# Mutating an antibody Fv against a WYL domain-containing protein

The target is a WYL domain-containing protein from Paenibacillus.

Target sequence: MQIQIGQRIEIVYQDRSGKITQRIIDVNGIRNGRIRATCLRNGAPRVFLYNNILAWQPVNKGGAIA

Starting Fv, each chain numbered sequentially: VH: QVQLVQSGAEVKKPGSSVKVSCKASGGTFFNRAISWVRQAPGQGLEWMGWIFPLKQFANYAQKFQGRVIITADESSNTAYMELNSLKSEDTAVYYCAKVGGNNPQDTHGQFSLPPAIWGQGTMVTVSS VL: DIVLTQTPLSLPVSLGDQASISCRSSQSLLDEDGVDHLHWYLQKPGQSPKLLIYKASYRSSGVPDRFSGSGSGTDFTLKISRVEAEDLGVYFCSQSDVSQSSTFGAGTKLELK

The predicted pose of the binder on its target:
């Protein structure tokens, strides 16, 4: 299964500092291993590198962020 | 529902290595973290490390850093824990455990859930 | 590292008693979303641990409602409203989060008087 534009997904992500976080994001664009997304915690746009996504899965769009 | 079946009991000499397997059946673990936890006889639970199989990304407890290797093989649906330079204090039951999160009401995110599916355990005895 | 301190270490009871087990964390387990990453397991002799309560207060699938979890931050409690024979064993609190290593409390043995 591949990440697709328009999906809401839960990810486990390692940032440049090596910190690992869990996030729920809306995927807005995918190009050259870069995923443009909206982070649902704060509504802010962000770019995620696919190679730094340690795990992911689809989430229902109607779900509240915990 | 996924079940985790571990390899059988082992008796080892000090200084040797052991590799315990953990095979998922009834589903896959490839999109989930797999943790390894051990329990010495009469003692509590001690976390050893976890792996995210998708990227083969493993993280280890400081106590085991340098002695433990956790891997996963997608083709066989199996995770492995190898512990090197065995000592008598490594005598324990070794468990693999899968992070839970098949809750359809996913208000908390599934990757933030604790291990809920545990293997049956593998007794490793280290004796001189 | 986060240290979880359970009290008591041994809890003798009669069947039908209410039981209460405490877990104290050396650091707050409350995340920025207001979720406490504290969990409770029961281990019966010769068995793997079974998840009872996750994220302080949510019962795992199949866990009877006589089990309840409460607390936040650093202080957490597991209560059993009416102890049954199947509840005997060792209870562990645990903290785990994708961003940190996991730890376990030392355990509380629930046993008959």
């Amino acid at each position: 299964m591949q990440i697709q534009i328009g999906q809401r997904i839960e990810i486990v992500y390692q940032d440049r500092s090596g910190k690992i976080t869990q996030r729920i994001i809306d995927v807005n664009g995918i190009r050259n291993g870069r995923i443009r997304a909206t982070c649902l915690r704060n509504g802010a746009p962000r770019v995620f590198l696919y190679n730094n996504i340690l795990a992911w899965q689809p989430v229902n769009k109607g779900g509240a962020i915990a | 529902q996924v079940q985790l079946v571990q390899s059988g009991a082992e008796v080892k000499k000090p200084g040797s290595s052991v590799k315990v397997s953990c095979k998922a059946s009834g589903g896959t673990f490839f999109n989930r973290a797999i943790s390894w936890v051990r329990q010495a006889p009469g003692q509590g639970l001690e976390w050893m490390g976890w792996i995210f199989p998708l990227k083969q990304f493993a993280n280890y407890a400081q106590k085991f850093q340098g002695r433990v290797i956790i891997t996963a093989d997608e083709s066989s649906n199996t995770a492995y824990m190898e512990l090197n330079s065995l000592k008598s204090e490594d005598t324990a039951v070794y468990y693999c455990a899968k992070v839970g999160g098949n809750n359809p009401q996913d208000t908390h995110g599934q990757f933030s859930l604790p291990p809920a599916i545990w293997g049956q355990g593998t007794m490793v005895t280290v004796s001189s | 590292d986060i240290v979880l301190t359970q009290t008591p270490l041994s809890l003798p009871v009669s069947l039908g008693d209410q039981a209460s087990i405490s877990c104290r964390s050396s650091q707050s387990l409350l995340d920025e979303d207001g979720v406490d990453h504290l969990h409770w397991y029961l281990q019966k002799p010769g068995q793997s641990p079974k998840l009872l309560i996750y994220k302080a207060s949510y019962r795992s699938s199949g866990v009877p409602d006589r089990f309840s979890g409460s607390g936040s931050g650093t202080d957490f409690t597991l209560k059993i409203s009416r102890v049954e024979a199947e509840d005997l064993g060792v209870y562990f609190c645990s903290q785990s989060d994708v961003s940190q290593s996991s730890t376990f409390g030392a355990g509380t043995k629930l046993e008959l008087k």

All structures and outcomes here are computed rather than measured, so every statement about binding is a prediction from a modeled interface.

## Mutant 1

The mutations are tryptophan in place of heavy-chain Gln110 and arginine in place of light-chain Val35. Gln110, in CDR-H3, rests against target Gln57 and hydrogen-bonds through its backbone to target Glu10; Val35 has no steady contact.

Predicted binding is about the same, so the starting design remains the template. Trp110 repeats both contacts and Arg35 finds no partner, suggesting that the extra bulk adds nothing.

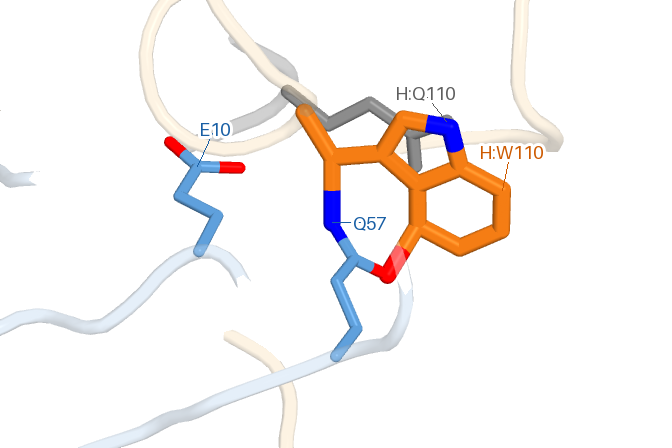
Tryptophan in place of heavy-chain Gln110, with the old side chain gray, the new one orange, and target Glu10 and Gln57 blue. Only one of the repeated predictions is pictured each time, with dashes for its possible hydrogen bonds; the discussion ignores those that don't recur across predictions.

## Mutant 2

The heavy chain takes glycine in place of Gln110, which contacts target Glu10 and Gln57, and phenylalanine in place of Leu113, which has no lasting contact.

This mutant is predicted to bind better and becomes the template. Gly110 only grazes those two residues and Phe113 makes no steady contact, so direct interactions do not explain the gain. CDR-H3 may settle into a more suitable shape.

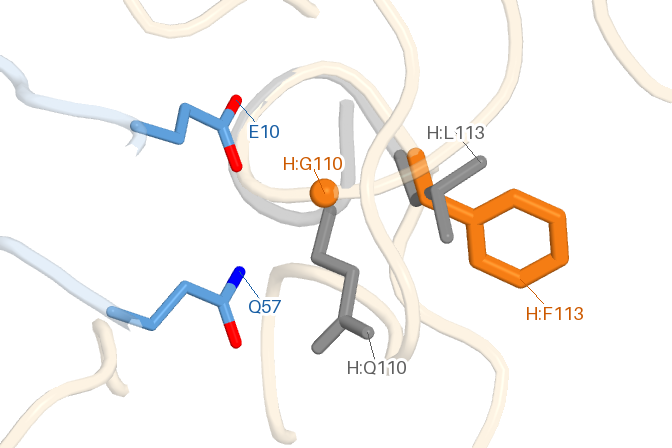
Glycine in place of heavy-chain Gln110 and phenylalanine in place of Leu113, with target Glu10 and Gln57.

## Mutant 3

Serine goes in place of heavy-chain Gly110, and tyrosine in place of light-chain Ser99, which lightly touches target Ile20 from CDR-L3.

The prediction hardly moves, and the template stays. Ser110 hydrogen-bonds to target Glu10, while Tyr99 lies along target Ile20, Thr21 and Gln22, bonding to the Gln22 backbone. Light-chain Val98 loses target Val12, however, which may cancel the additions.

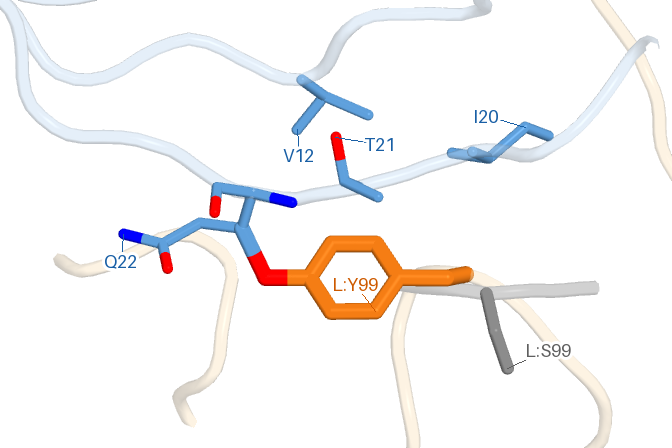
Tyrosine in place of light-chain Ser99, with target Val12, Ile20, Thr21 and Gln22.

## Mutant 4

CDR-H3 receives tyrosine in place of heavy-chain Gly101 and serine in place of Phe111. Their backbones hydrogen-bond to target Gln57 and Glu10, respectively, and Phe111 covers target Glu10, Val12, Ala55, Trp56 and Gln57.

The pair is expected to hurt. The pose shifts, both hydrogen bonds disappear, and the new residues only skim the target. Serine is probably too small to cover this strand surface, though losing the glycine may also matter.

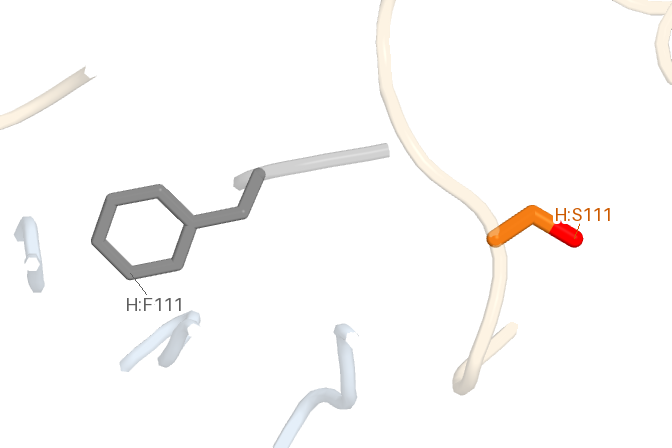
Serine in place of heavy-chain Phe111, with the template overlaid on the mutant's pose.

## Mutant 5

This mutant carries phenylalanine in place of heavy-chain Asn31 and valine in place of heavy-chain Lys55. Asn31 brushes target Ala55, Trp56 and Gln57. Lys55, in CDR-H2, hydrogen-bonds to the backbone of target Tyr50 and Ile53 and lies against target Tyr50 and Leu54.

By the model, it is far less likely to bind. No reliable pose emerges, so its contacts are unknown. A short, nonpolar valine cannot donate lysine's side-chain hydrogen bonds, a plausible cause that cannot be separated from Phe31.

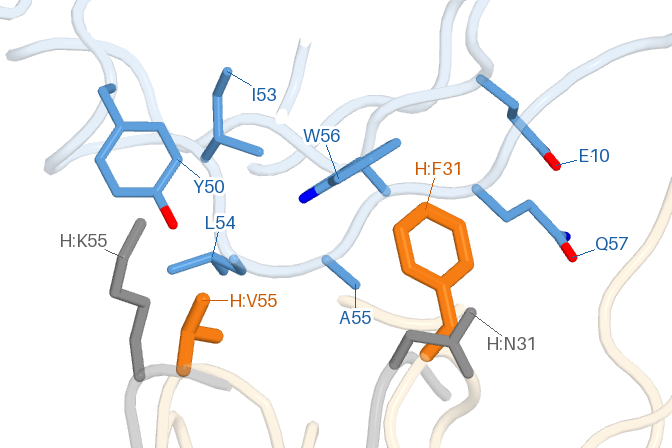
Phenylalanine in place of heavy-chain Asn31 and valine in place of Lys55, overlaid on the template's pose, with target Tyr50, Ile53 and Trp56.

## Mutant 6

Asparagine goes in place of heavy-chain Gln105 and threonine in place of Asp106, CDR-H3 neighbors that graze Ala64 and Ile65 near the target's C-terminus.

The mutant is about as likely to bind, by the model, and is set aside. Neither new residue holds a contact, so those glancing touches appear dispensable.

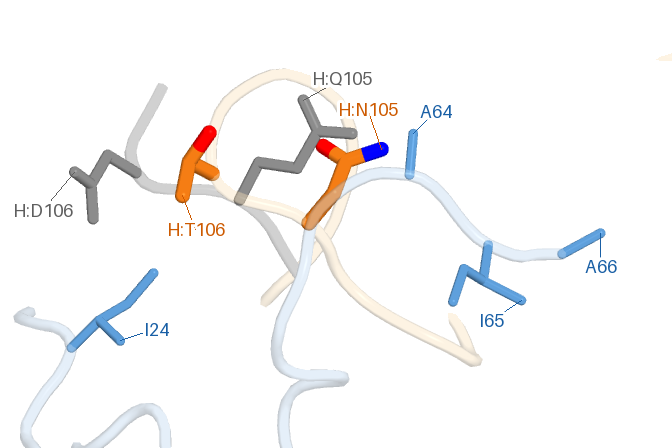
Asparagine in place of heavy-chain Gln105 and threonine in place of Asp106, with target Ala64 and Ile65.

## Mutant 7

The heavy chain gets aspartate in place of Phe52 and lysine in place of Gly110. Phe52, in CDR-H2, sits on target Val12, Leu54 and Ala55; Gly110 scarcely meets the target.

Binding is predicted to be far worse, and the complex cannot be placed with confidence. Putting a charge against a hydrophobic patch is the likelier problem, since position 110 accepts several residues, but the lysine is not tested alone.

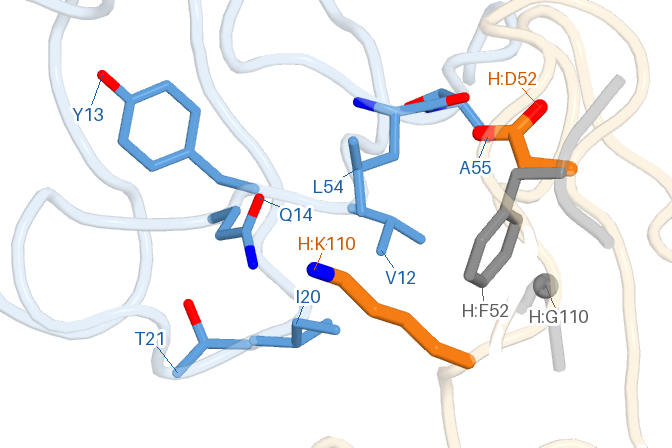
Aspartate in place of heavy-chain Phe52 and lysine in place of Gly110, overlaid on the template's pose, with target Val12, Leu54 and Ala55.

## Mutant 8

Here lysine stands in place of heavy-chain Thr107 and glycine in place of light-chain Ser99. The old residues just reach target Ala66 and Ile20, respectively.

These mutations are expected to help, and both join the template. Lys107 has no steady partner and Gly99 still only brushes Ile20, so their contacts leave the gain unexplained. A change in loop conformation is possible.

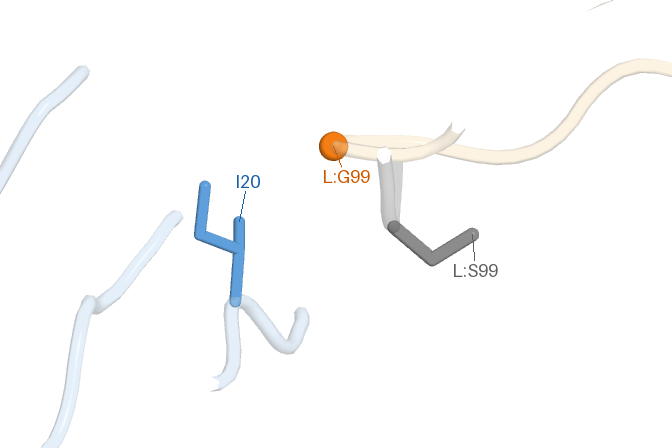
Glycine in place of light-chain Ser99, with target Ile20.

## Mutant 9

Alanine in place of heavy-chain Pro114 accompanies leucine in place of light-chain Val98. Pro114 has no stable contact, while Val98 rests on target Val12.

The mutant is predicted to bind worse. Ala114 stays off the target, and Leu98 moves to target Ile20 and Thr21. Heavy-chain Phe113 takes up Val12, but heavy-chain Pro104 loses target Glu10 and Val59. This rearrangement seems to cost more than it supplies.

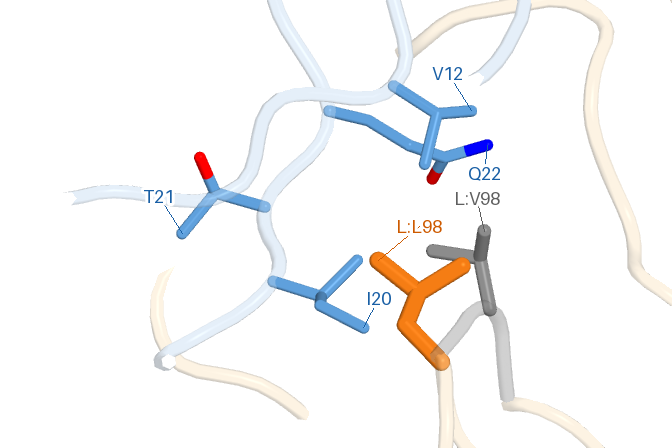
Leucine in place of light-chain Val98, with target Val12, Ile20, Thr21 and Gln22.

## Mutant 10

Arginine goes in place of both heavy-chain Lys55 and His108. Lys55 engages target Tyr50, Asn51, Ile53 and Leu54; His108 has no regular partner.

Binding becomes less likely, by the model. Arg55 preserves lysine's contacts and Arg108 grazes target Gln22, but heavy-chain Gly101 loses its hydrogen bond to target Gln57. That suggests a disturbance in CDR-H3.

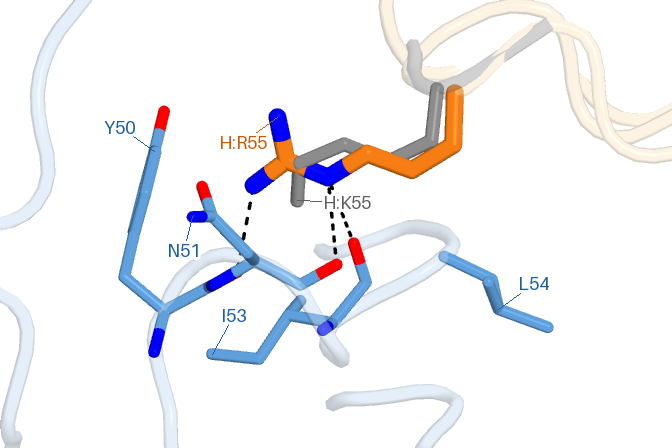
Arginine in place of heavy-chain Lys55, with target Tyr50, Asn51, Ile53 and Leu54.

## Mutant 11

Arginine in place of heavy-chain Lys55 now comes with threonine in place of heavy-chain Phe57, whose ring touches target Gln14, Ile20 and Leu54.

Predicted binding is essentially unchanged, and the template is kept. Arg55 adds a hydrogen bond to the backbone of target Asn51, while Thr57 retains only target Leu54. Either both mutations are tolerated or their effects offset each other. Arginine at 55 is evidently not always a liability.

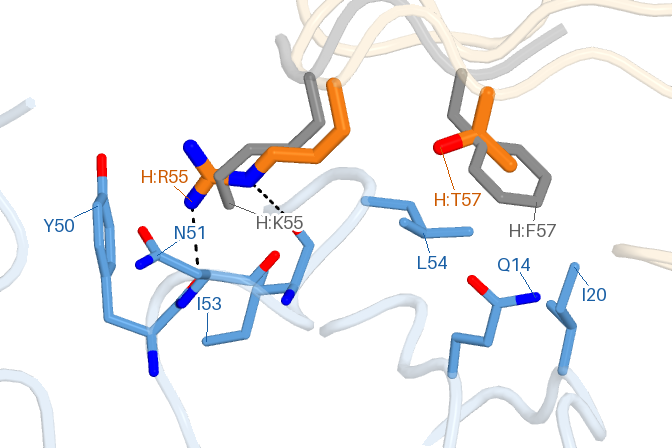
Arginine in place of heavy-chain Lys55 and threonine in place of Phe57, with target Gln14, Ile20, Asn51 and Leu54.

## Mutant 12

The heavy chain takes leucine in place of Arg32, which hydrogen-bonds to target Gln57 from CDR-H1, and asparagine in place of Phe111, which spans the target strands around Val12 and Trp56.

The pair is expected to hurt badly. In a shifted pose, Leu32 lies against target Ala55, Trp56 and Gln57, and Asn111 bonds to the backbone of target Gln22. As in mutant 4, the antibody moves when Phe111 is replaced, suggesting that the ring anchors it.

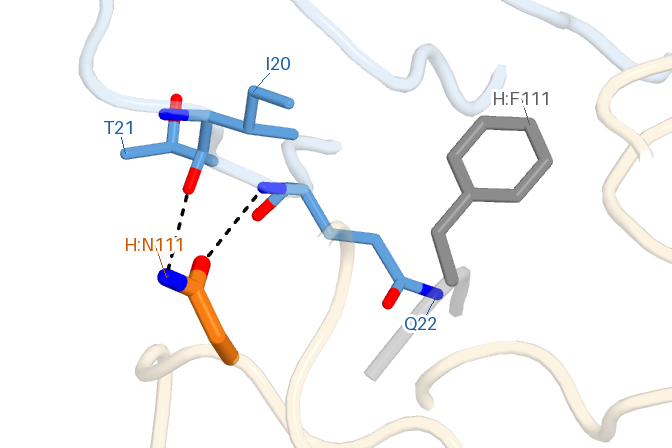
Asparagine in place of heavy-chain Phe111, with target Ile20, Thr21 and Gln22 and the template overlaid on the mutant's pose.

## Mutant 13

Glycine in place of heavy-chain Asn31 is paired with proline in place of heavy-chain Asn102. In this template, Asn31 leans on target Met1 and Asn102 brushes target Gln57.

The model makes this mutant less likely to bind. Gly31 gives up Met1 and only skims target Ala55 and Trp56; Pro102 has no steady contact. Lost packing or a stiffer backbone beside heavy-chain Gly101 could be responsible.

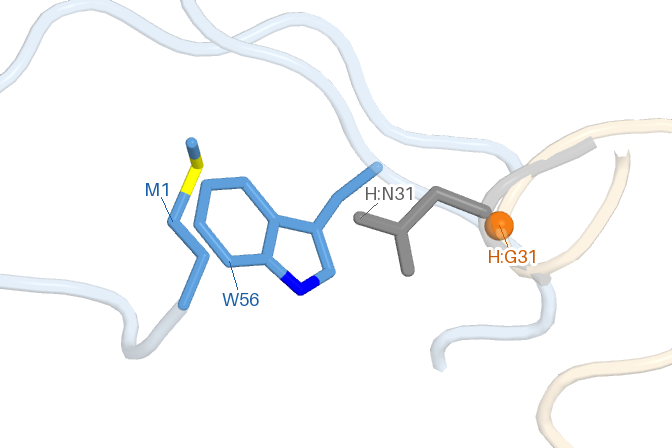
Glycine in place of heavy-chain Asn31, with target Met1 and Trp56.

## Mutant 14

The mutations are arginine in place of heavy-chain Asn31, the partner of target Met1, and phenylalanine in place of light-chain Gln100, which grazes target Ile20.

Worse binding is predicted. Arg31 keeps Met1 and adds target Trp56, while Phe100 remains marginal. Heavy-chain Gly101 again loses its bond to target Gln57, which may outweigh the added packing.

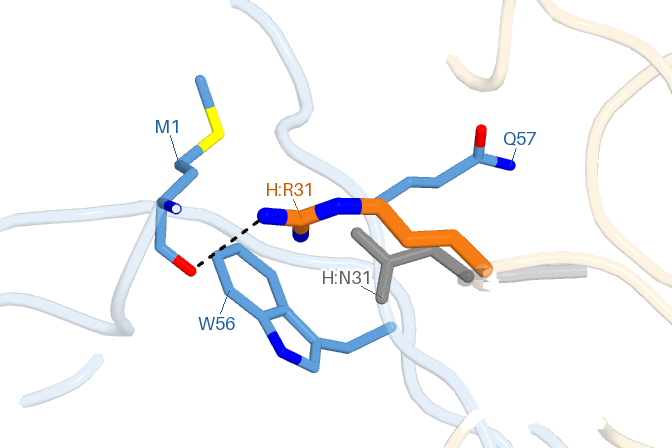
Arginine in place of heavy-chain Asn31, with target Met1, Trp56 and Gln57.

## Mutant 15

CDR-H3 gets asparagine in place of heavy-chain Gly101 and lysine in place of Pro104. Gly101 bonds to target Gln57, and Pro104 nestles against target Glu10 and Val59.

Together they are expected to hurt. Asn101 loses its contact and Lys104 reaches target Ala66 instead. New backbone hydrogen bonds from heavy-chain His108 and Gly110 do not compensate. Glycine's flexibility and proline's constrained ring may both help shape this loop.

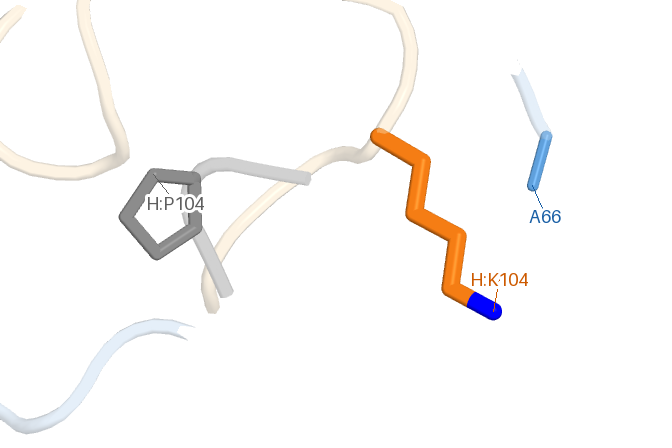
Lysine in place of heavy-chain Pro104, with target Ala66 and the template overlaid on the mutant's pose.

## Mutant 16

The heavy chain carries glycine in place of Asn102, at the edge of target Gln57, and arginine in place of Pro104, which meets target Glu10 and Val59.

This mutant is predicted to bind worse. Gly102 brushes the target's C-terminal tail, and Arg104 lies against target Gln57, which loses its bond to heavy-chain Gly101. A long, charged side chain seems a poor substitute for compact proline, though Gly102 may contribute.

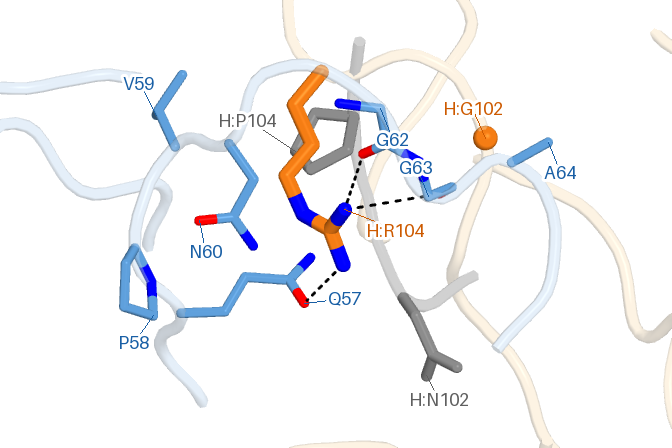
Arginine in place of heavy-chain Pro104 and glycine in place of Asn102, with target Gln57, Val59, Gly63 and Ala64.

## Mutant 17

Threonine goes in place of heavy-chain Lys55, and glycine in place of light-chain Asp33. Lys55 bonds to the target backbone at Tyr50 and Ile53; Asp33, in CDR-L1, forms a salt bridge with target Arg41.

Binding is far less likely, by the model. Thr55 touches only target Leu54, Gly33 has no partner, and the heavy-chain Gly101 bond disappears too. Threonine is probably too short to reach the backbone, but its cost cannot be separated from that of the missing salt bridge.

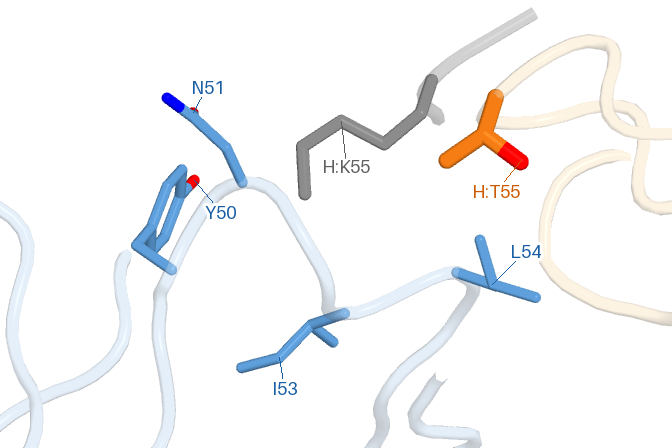
Threonine in place of heavy-chain Lys55, with target Tyr50, Asn51, Ile53 and Leu54.

## Mutant 18

Asparagine in place of heavy-chain Pro104 comes with tyrosine in place of heavy-chain Ser112. Pro104 contacts target Glu10 and Val59, while Ser112 just reaches Glu10.

The prediction is for worse binding. Tyr112 settles against target Gln22, but Asn104 holds no contact and heavy-chain Gly101 loses its bond to target Gln57. This again suggests that proline helps position the loop.

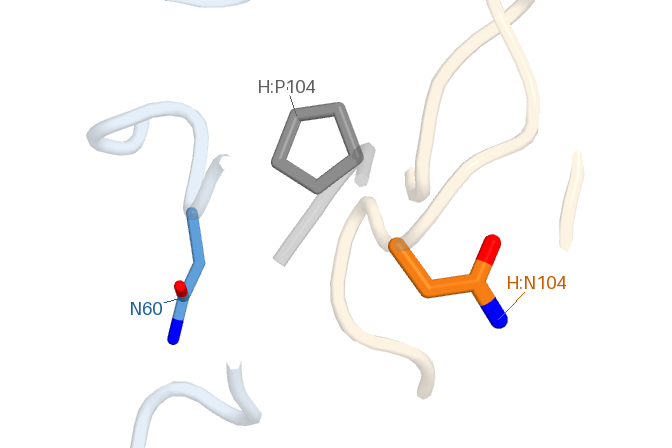
Asparagine in place of heavy-chain Pro104, with target Asn60 and the template overlaid on the mutant's pose.

## The final design

Mutant 8 is the best overall and is predicted to bind far better than the start, with moderate confidence in its interface. Its heavy chain has lysine in place of Thr107, glycine in place of Gln110 and phenylalanine in place of Leu113; its light chain has glycine in place of Ser99.

Final sequence: VH: QVQLVQSGAEVKKPGSSVKVSCKASGGTFFNRAISWVRQAPGQGLEWMGWIFPLKQFANYAQKFQGRVIITADESSNTAYMELNSLKSEDTAVYYCAKVGGNNPQDKHGGFSFPPAIWGQGTMVTVSS VL: DIVLTQTPLSLPVSLGDQASISCRSSQSLLDEDGVDHLHWYLQKPGQSPKLLIYKASYRSSGVPDRFSGSGSGTDFTLKISRVEAEDLGVYFCSQSDVGQSSTFGAGTKLELK

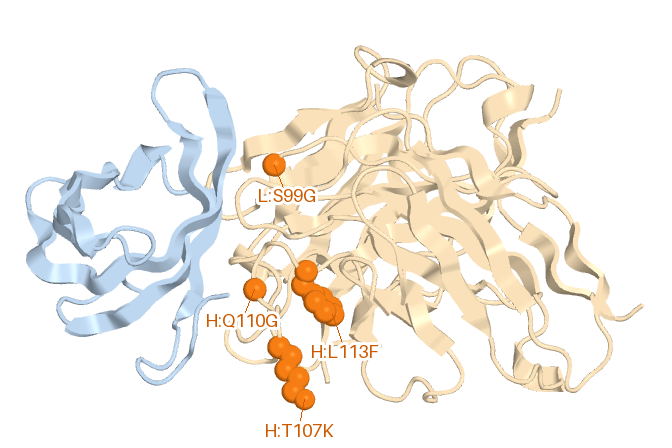
The final complex, with the target pale blue, the antibody pale orange and side chains that differ from the start as orange spheres.

## What this target wants

The predictions favor aromatic cover for the target strands around Val12 and Ala55, supplied by heavy-chain Phe52 and Phe111 with support from light-chain Val98. They also favor a long hydrogen-bond donor, lysine or possibly arginine, at heavy-chain 55 to reach the target backbone. Light-chain Glu32 and Asp33 provide acidic partners for target Arg41, and heavy-chain Arg32 bonds to target Gln57.

In CDR-H3, the model prefers heavy-chain Gly101 and Pro104: mutants that lose the Gly101 bond to target Gln57 consistently fare worse. Every mutant replacing heavy-chain Asn31 also falls behind. Because mutations come in pairs, these assignments remain inferences.

The predictions argue against small polar or charged replacements for the two aromatic anchors, short side chains at heavy-chain 55, and new contacts gained at the expense of established ones. They favor keeping that core and varying the lightly engaged CDR-H3 and CDR-L3 positions around it.